Client: My target is 50S ribosomal protein L7ae from Tumebacillus, possibly just one domain of it: MNDGRIYNLLGLAMRAGALTAGNDACMSSVRSGKAALAVIASDTGGNAKKKYADKCKHYGVPLVELGTKDSLGHAVGKAQNAILVLTDRGFAHRILQLTGENIGGEAH

My starting design is a 78-residue minibinder: SRREIYRFVYRALVNGDPSDPEARRERRREFRQYKDSPDFDEALFALGEDLLEEFLRFFDEEDRRFLRDRFEREARRQ

The predicted pose of the binder on its target:
């Protein structure tokens, strides 16, 4: 399977108004129950990864680790971006399916 | 609106079953509604090649050829 589908879905979600980017907005969405899925770049610092893993676990939000700050940024029209939140359950479900198809869906 | 066209395109990928005749009829109706909008080709191109094939599963062969031609035309414009 090709990771390009995941990145295209992220771009579509942004254009459809179903994606939040940036640290403060994403954390707010996780805490408020609006977050359906959190996506964190693999090259994000360990402390930040631990923070989001703990918060997502606490608030019951699925979290996947994928891509880099550069590739996630490019997908949503930015230079870099460490964290994204999907606020639409359909997009979230589809992205989760694709991460499972890539066999690497067990990594965090 | 522009967001509505992007939502049409993603709905086919996240909420529809291409083997369901009602889902196919609804997607075809939406296609006819949006195909002449200036934002449609851009939204179609935003799928990329792999998701385009998933989107095309809702359409018959004639409409698939039309959609592929529009995708390729937009790719050349980029």
């Amino acid at each position: 399977m090709n990771d390009g589908r995941i990145y295209n879905l992220l771009g579509l979600a942004m254009r459809a108004g179903a994606l939040t980017a940036g640290n403060d907005a994403c954390m707010s969405s996780v805490r408020s129950g609006k977050a359906a899925l959190a996506v964190i770049a693999s090259d994000t610092g360990g402390n930040a990864k631990k923070k989001y893993a703990d918060k997502c676990k606490h608030y019951g939000v699925p979290l996947v680790e994928l891509g880099t700050k550069d590739s996630l940024g490019h997908a949503v029209g930015k230079a870099q971006n460490a964290i994204l939140v999907l606020t639409d359950r359909g997009f979230a479900h589809r992205i989760l399916q694709l991460t499972g198809e890539n066999i690497g869906g067990e990594a965090h | 609106s522009r967001r509505e066209i992007y939502r049409f395109v993603y709905r086919a990928l996240v909420n529809g079953d291409p083997s369901d005749p009602e889902a196919r009829r609804e997607r075809r109706r939406e296609f006819r509604q949006y195909k002449d909008s200036p934002d449609f080709d851009e939204a179609l191109f935003a799928l990329g090649e792999d998701l385009l094939e998933e989107f095309l599963r809702f359409f018959d062969e004639e409409d698939r050829r039309f959609l592929r031609d529009r995708f390729e035309r937009e790719a050349r414009r980029q």

How does it sit?

Consultant: The structures here are computed, so every effect on binding is a prediction rather than a measurement. The binder's first helix lies across a mostly helical patch. Binder Y6 rests on target L12 and R15, R7 hydrogen-bonds to the backbone of target A16, and Y10 and V14 cover the area around target F91. From the third and fourth helices, binder L47, D50, L51 and E54 meet a stretch formed by target R5, N8, L9 and R94.

Client: Binder L13, in the first helix, only grazes target L9, L12 and R94. Does L13V make the association less stable?

Consultant: No, predicted stability is about the same. Valine gains a backbone hydrogen bond to target R94 with no evident benefit. The starting design remains the incumbent, the one to beat.

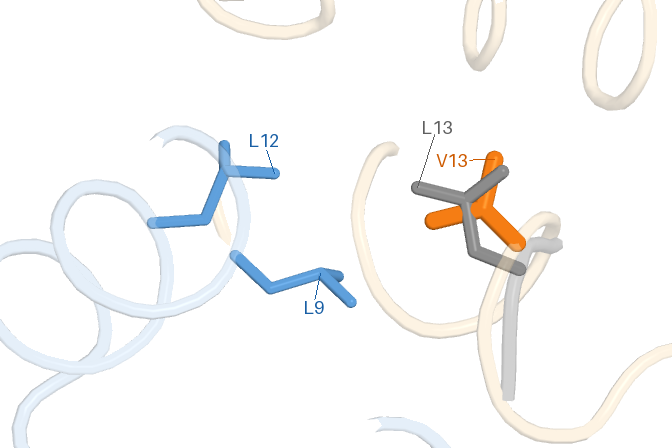
L13V beside target L9 and L12, with the old side chain gray, the new one orange and target residues blue. Dashes in these pictures mark polar contacts in a single prediction; some don't hold up in repeat predictions, and the text doesn't count them.

Client: Binder L47, in the third helix, makes a backbone hydrogen bond to target N8. Predict the direction in which L47A with L13R shifts affinity.

Consultant: Downward; affinity likely drops, and the design has no reliable placement on the target. Arginine may be unwelcome near target R94 and the leucines, or alanine may remove supporting bulk.

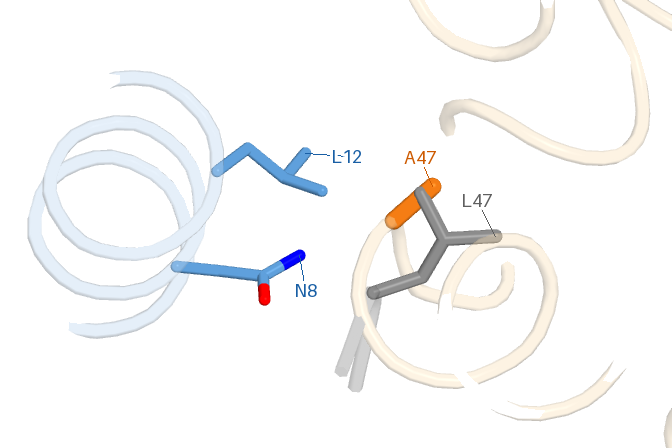
L47A with target N8 and L12.

Client: Binder E54, in the fourth helix, forms salt bridges with target R5 and R94. I only have budget for designs that improve binding. Does E54Y qualify?

Consultant: It doesn't; predicted binding goes down, and the docking becomes uncertain. Tyrosine has no negative charge to offer those arginines, which probably explains the loss.

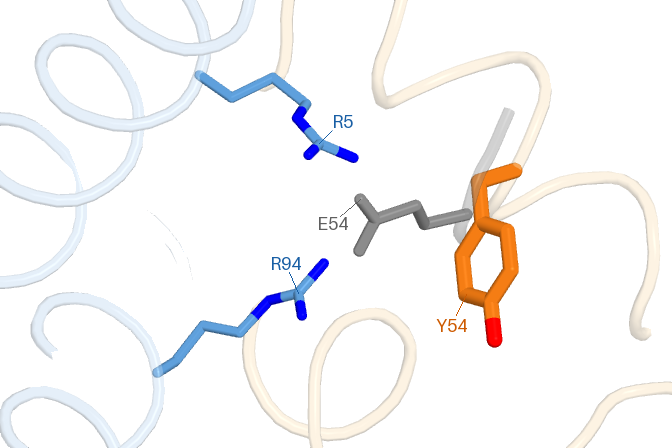
E54Y with target R5 and R94.

Client: What would you expect if E54W replaced that same salt-bridging glutamate?

Consultant: Expect weaker binding, likely, again without a dependable binding mode. Aromatic rings can stack against arginine, but here neither seems to substitute for an acid.

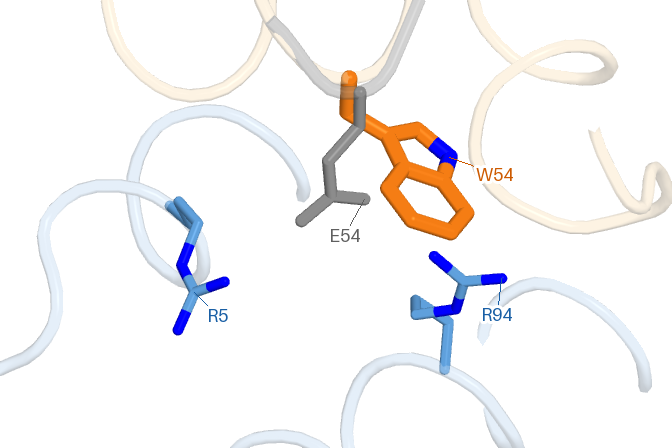
E54W with target R5 and R94.

Client: Binder L51, also in the fourth helix, rests against target R5, N8 and L9. Does L51M make the association less stable?

Consultant: Yes, the modelled association becomes less stable, and its geometry is unresolved. Methionine is still hydrophobic, so its longer, more flexible shape may be the trouble, though the contacts don't settle that.

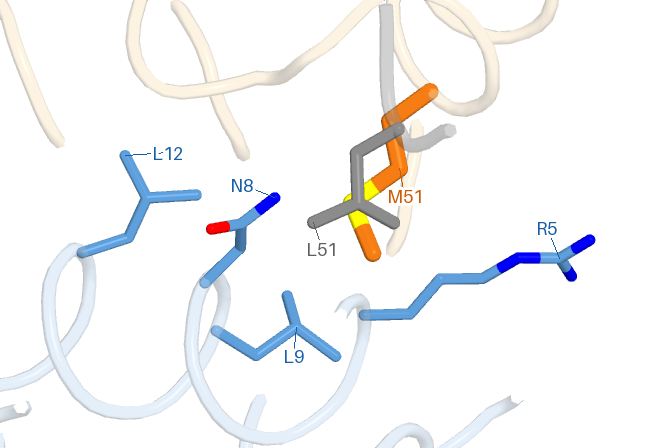
L51M with target R5, N8, L9 and L12.

Client: Binder R7 touches target A16 and bonds to its backbone, while A46, in the third helix, skims target N8, L12 and R15. Which way do R7Q and A46L shift affinity?

Consultant: Neither direction; affinity is likely unchanged. Glutamine keeps both interactions with A16, and leucine settles against target L12 and R15. Binder R3 picks up target G17, and Y10 trades target A16 for G90. The changes could each be neutral or could cancel, and the incumbent stays.

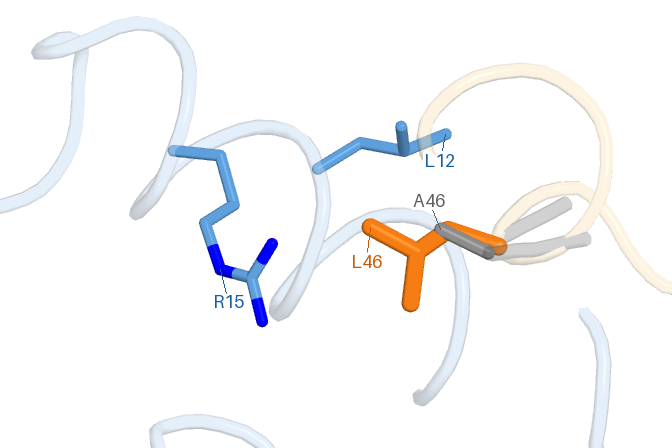
A46L with target L12 and R15.

Client: Binder R3, early in the first helix, brushes target R15, A16 and G17, and L13 has only its light contacts. Does R3Y with L13E earn a place in my budget?

Consultant: It doesn't; computed binding goes down, with no trustworthy arrangement of the complex. A charge beside target L9 and L12 could be costly, but the tyrosine may contribute too.

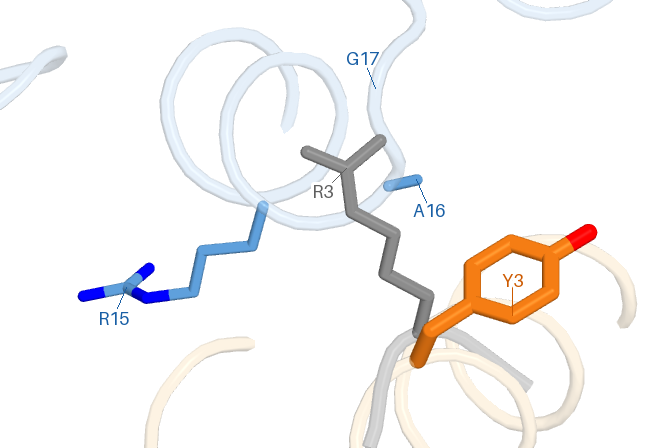
R3Y, laid onto the earlier design's pose, with target R15, A16 and G17.

Client: Binder V14, in the first helix, nestles against target G90, F91 and R94, and E54 pairs with the arginines. What would you expect from V14Y with E54H?

Consultant: Expect weaker binding, likely, and no clear docking. Losing the acid fits the earlier results at 54, so I can't tell whether tyrosine also crowds position 14.

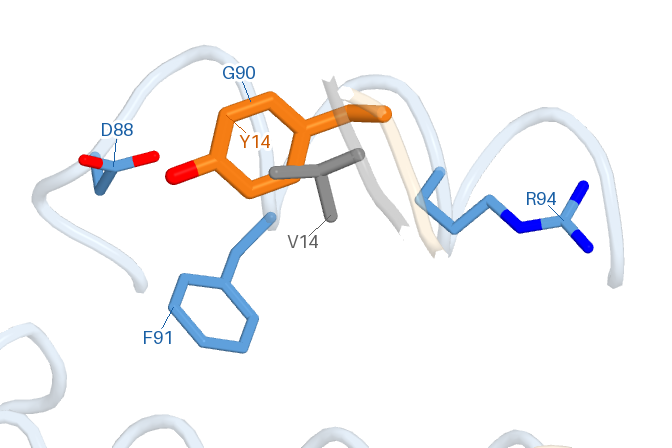
V14Y, laid onto the earlier design's pose, with target D88, G90, F91 and R94.

Client: Take binder R3, on the fringe by target R15, and L51, against target R5, N8 and L9. Do R3E and L51A make the association less stable?

Consultant: Yes, it is predicted to be less stable, and the placement is doubtful. The design reverses a charge and trims a hydrophobic contact at once, so neither change can be singled out.

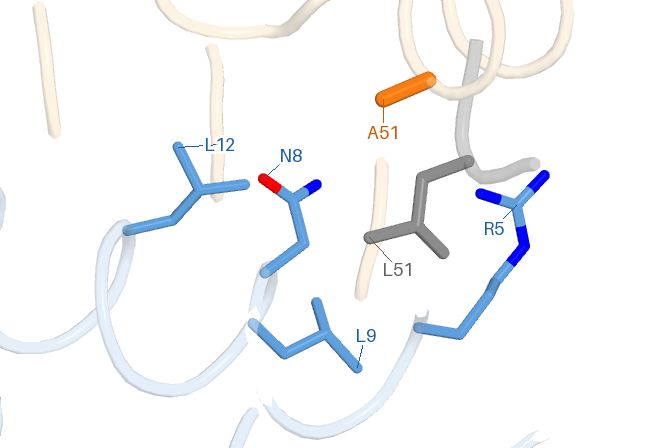
L51A with target R5, N8, L9 and L12.

Client: Return to binder L13, near the target's leucines, and L47, bonded to target N8. Predict the direction for L13D with L47K.

Consultant: Downward; affinity likely drops, with no convincing fit. Both changes swap leucine for a charged residue, which may disturb hydrophobic packing at the interface or within the binder.

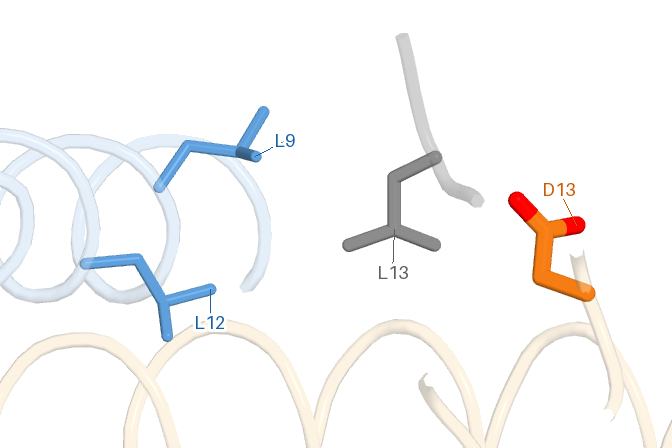
L13D, laid onto the earlier design's pose, with target L9 and L12.

Client: Binder Y6, in the first helix, lies on target L12 and R15. Does Y6M qualify as an improvement?

Consultant: It doesn't; predicted binding goes down, and the binder's position becomes uncertain. A flat ring probably covers the leucine and the arginine's long side chain better than flexible methionine can.

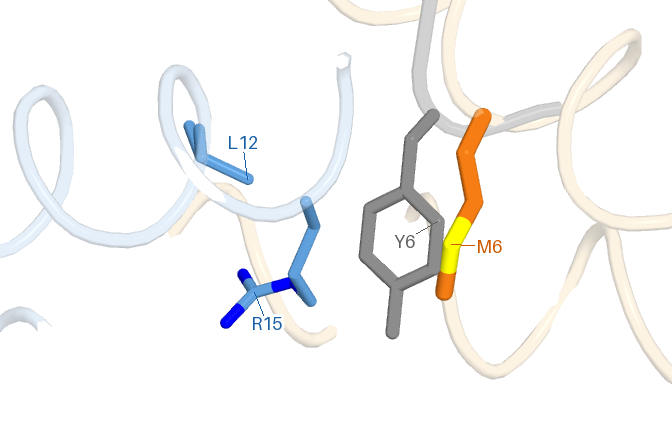
Y6M with target L12 and R15.

Client: Binder Y10 contacts target A16, D88 and F91 and hydrogen-bonds to D88. Further along the first helix, N15 just reaches target G90. What would you expect from Y10A with N15H?

Consultant: Expect stronger binding, probably, which makes this the incumbent. Alanine keeps the contact with target F91, while histidine takes over the hydrogen bond to D88. Less bulk may let the helix seat better while the acid still has a partner, but the credit belongs to the pair.

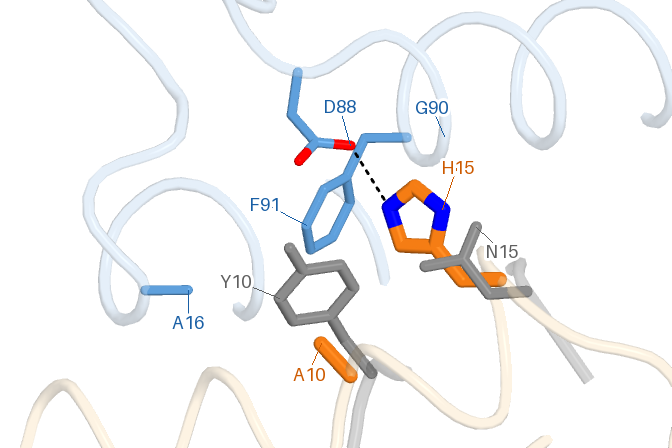
Y10A and N15H with target A16, D88, G90 and F91.

Client: In this incumbent, binder L51 leans on target R5 and L9. Does L51S make the association less stable?

Consultant: No, modelled stability is about the same. Serine makes no lasting target contact, and binder D50 loses its contact with target R5. Leucine's packing thus appears dispensable in this design, although the incumbent retains it.

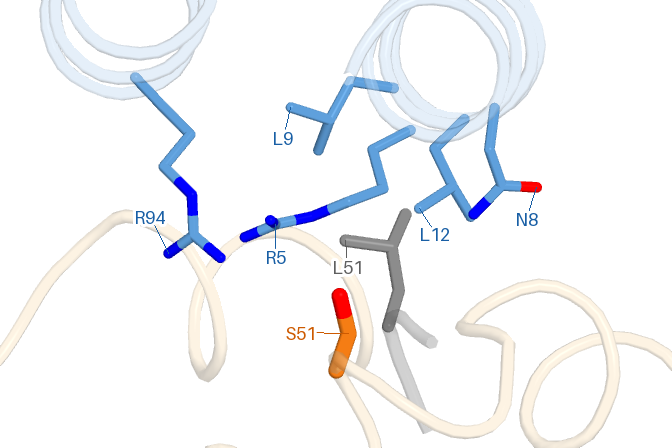
L51S with target R5, N8, L9, L12 and R94.

Client: Binder D50, in the fourth helix, sits against target R5. In which direction does D50H shift affinity?

Consultant: Neither; affinity is likely unchanged, so the incumbent stands. Histidine rests on R5 too, suggesting that this position depends less on negative charge than 54 does.

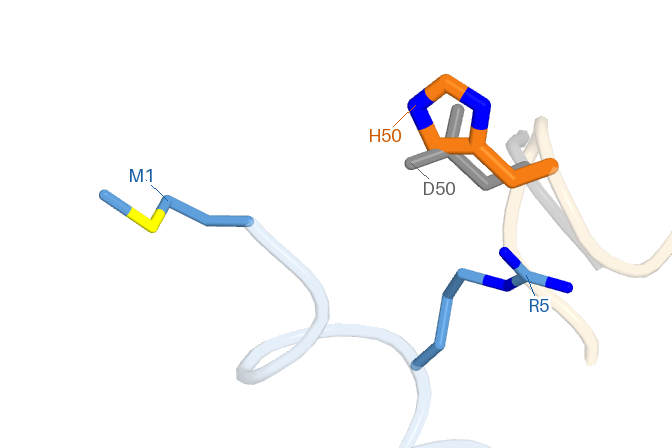
D50H with target M1 and R5.

Client: Binder R3 now lies against target A16 and G17, and V14 against target G90, F91 and R94. Is R3D with V14E worth my budget?

Consultant: It isn't; predicted binding goes down sharply, and no credible complex emerges. Glutamate would put a charge against the ring of target F91 and near D88, a plausible penalty, though the charge reversal at binder position 3 could share the blame.

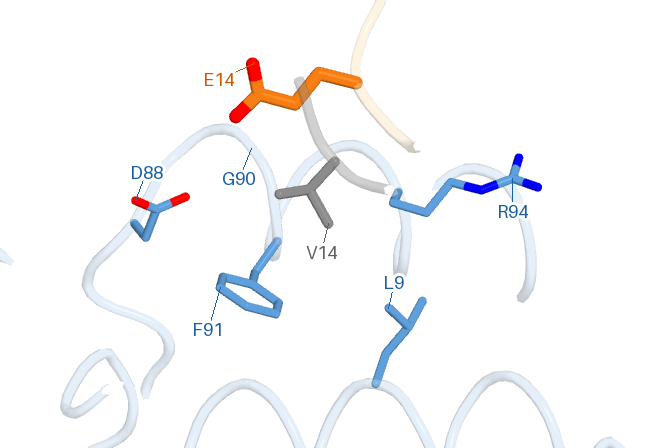
V14E with target L9, D88, G90, F91 and R94.

Client: Binder A46 still makes only glancing contact with target N8, L12 and R15. What would you expect from A46V?

Consultant: Expect much stronger binding, probably; this becomes the incumbent. Valine presses on target L12 and R15. Binder V9 and A10 also close onto L12, and R3 hydrogen-bonds to the backbone of target R15. Binder R2 moves away from that like-charged arginine, and L13 loses its packing on target L9. A compact branched side chain seems to fill a gap and tighten the fit around L12.

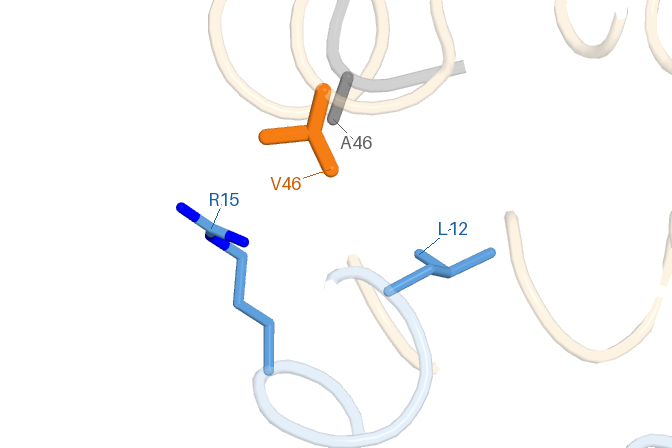
A46V with target L12 and R15.

Client: With binder V46 on target L12 and R15, and L51 on target R5, N8 and L9, do V46L and L51S make the association less stable?

Consultant: Yes, it is predicted to be far less stable. Leucine still meets L12 and R15, but serine hardly reaches R5. Binder R3 loses its hydrogen bond to target R15, V9 leaves target L12, and H15 no longer packs against target D88. Since L51S was tolerated earlier, I suspect leucine is too long for the tighter fit, although position 51 may matter more now.

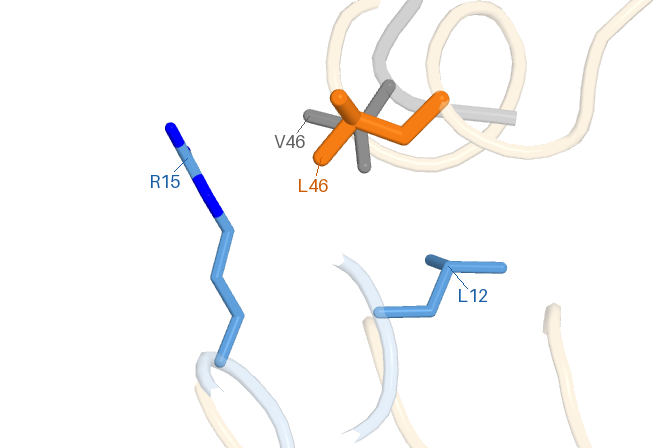
V46L with target L12 and R15.

Client: Binder L13 now just brushes target L12, and L67, in the fifth helix, has no persistent target contact. Predict the direction for L13I with L67M.

Consultant: Upward; affinity likely rises, and both changes enter the incumbent. Isoleucine lightly touches target L9 and R94, methionine stays off the interface, and binder R2 is again near target R15. These contacts don't explain the gain; packing within the binder might.

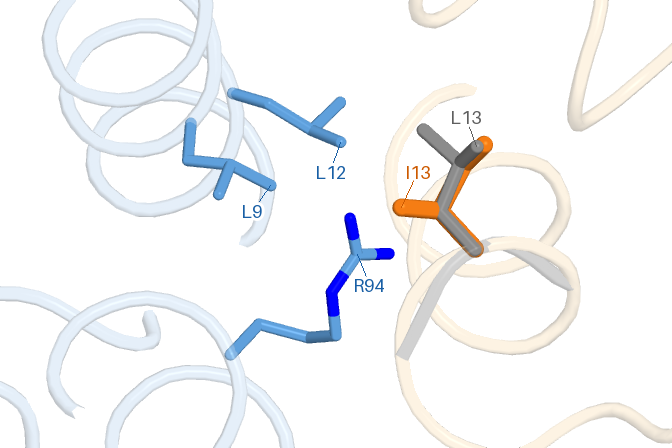
L13I with target L9, L12 and R94.

Client: Binder V9, in the first helix, rests on target L12, while D36, in a loop, makes no regular target contact. Do V9G and D36G qualify for my budget?

Consultant: They don't; computed binding goes down. Glycine scarcely reaches L12, and binder A10 and V46 lose it too. Binder L47 moves onto L12, D50 forms a salt bridge with target R5, and R2 leaves target R15, evidently without making up the loss. Glycine probably loosens the hydrophobic cluster and the helix, though the loop change isn't tested separately.

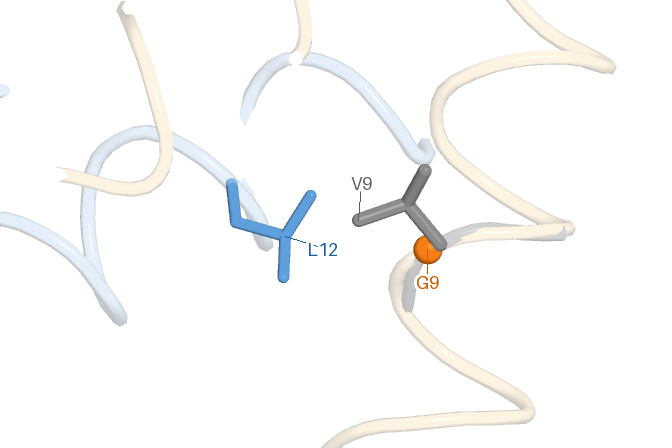
V9G with target L12.

Client: Which design is best overall?

Consultant: The one carrying Y10A, N15H, A46V, L13I and L67M. It is predicted to bind far better than the start, with a confidently modelled interface: SRREIYRFVARAIVHGDPSDPEARRERRREFRQYKDSPDFDEALFVLGEDLLEEFLRFFDEEDRRFMRDRFEREARRQ

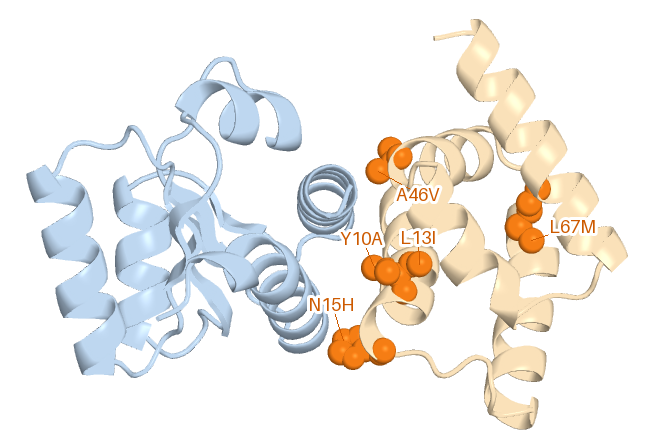
The whole final complex, with the target pale blue, the binder pale orange and side chains that differ from the start as orange spheres.

Client: So what does this target want from a binder?

Consultant: The predictions favor compact hydrophobic side chains around target L12 and F91: valine at binder positions 9, 14 and 46, and alanine at 10, introduced together with histidine at 15 to bond with target D88. Valine at 46 is the clearest single gain. They also favor tyrosine at 6 against target R15 and A16, and glutamate at 54 between target R5 and R94. Binder R3 and R7 supply hydrogen bonds to the target backbone, and L47 a backbone bond to target N8. Position 13 appears to suit a branched hydrophobic residue, while 50 tolerates histidine. Leucine is the safer choice at 51, despite serine passing in one setting.

The predictions argue against aromatics at 54 and methionine at 6 or 51. With less certainty, because these came in paired changes, they discourage charges at 13, 14 or 47, acids at 3, glycine at 9, and leucine in place of valine at 46.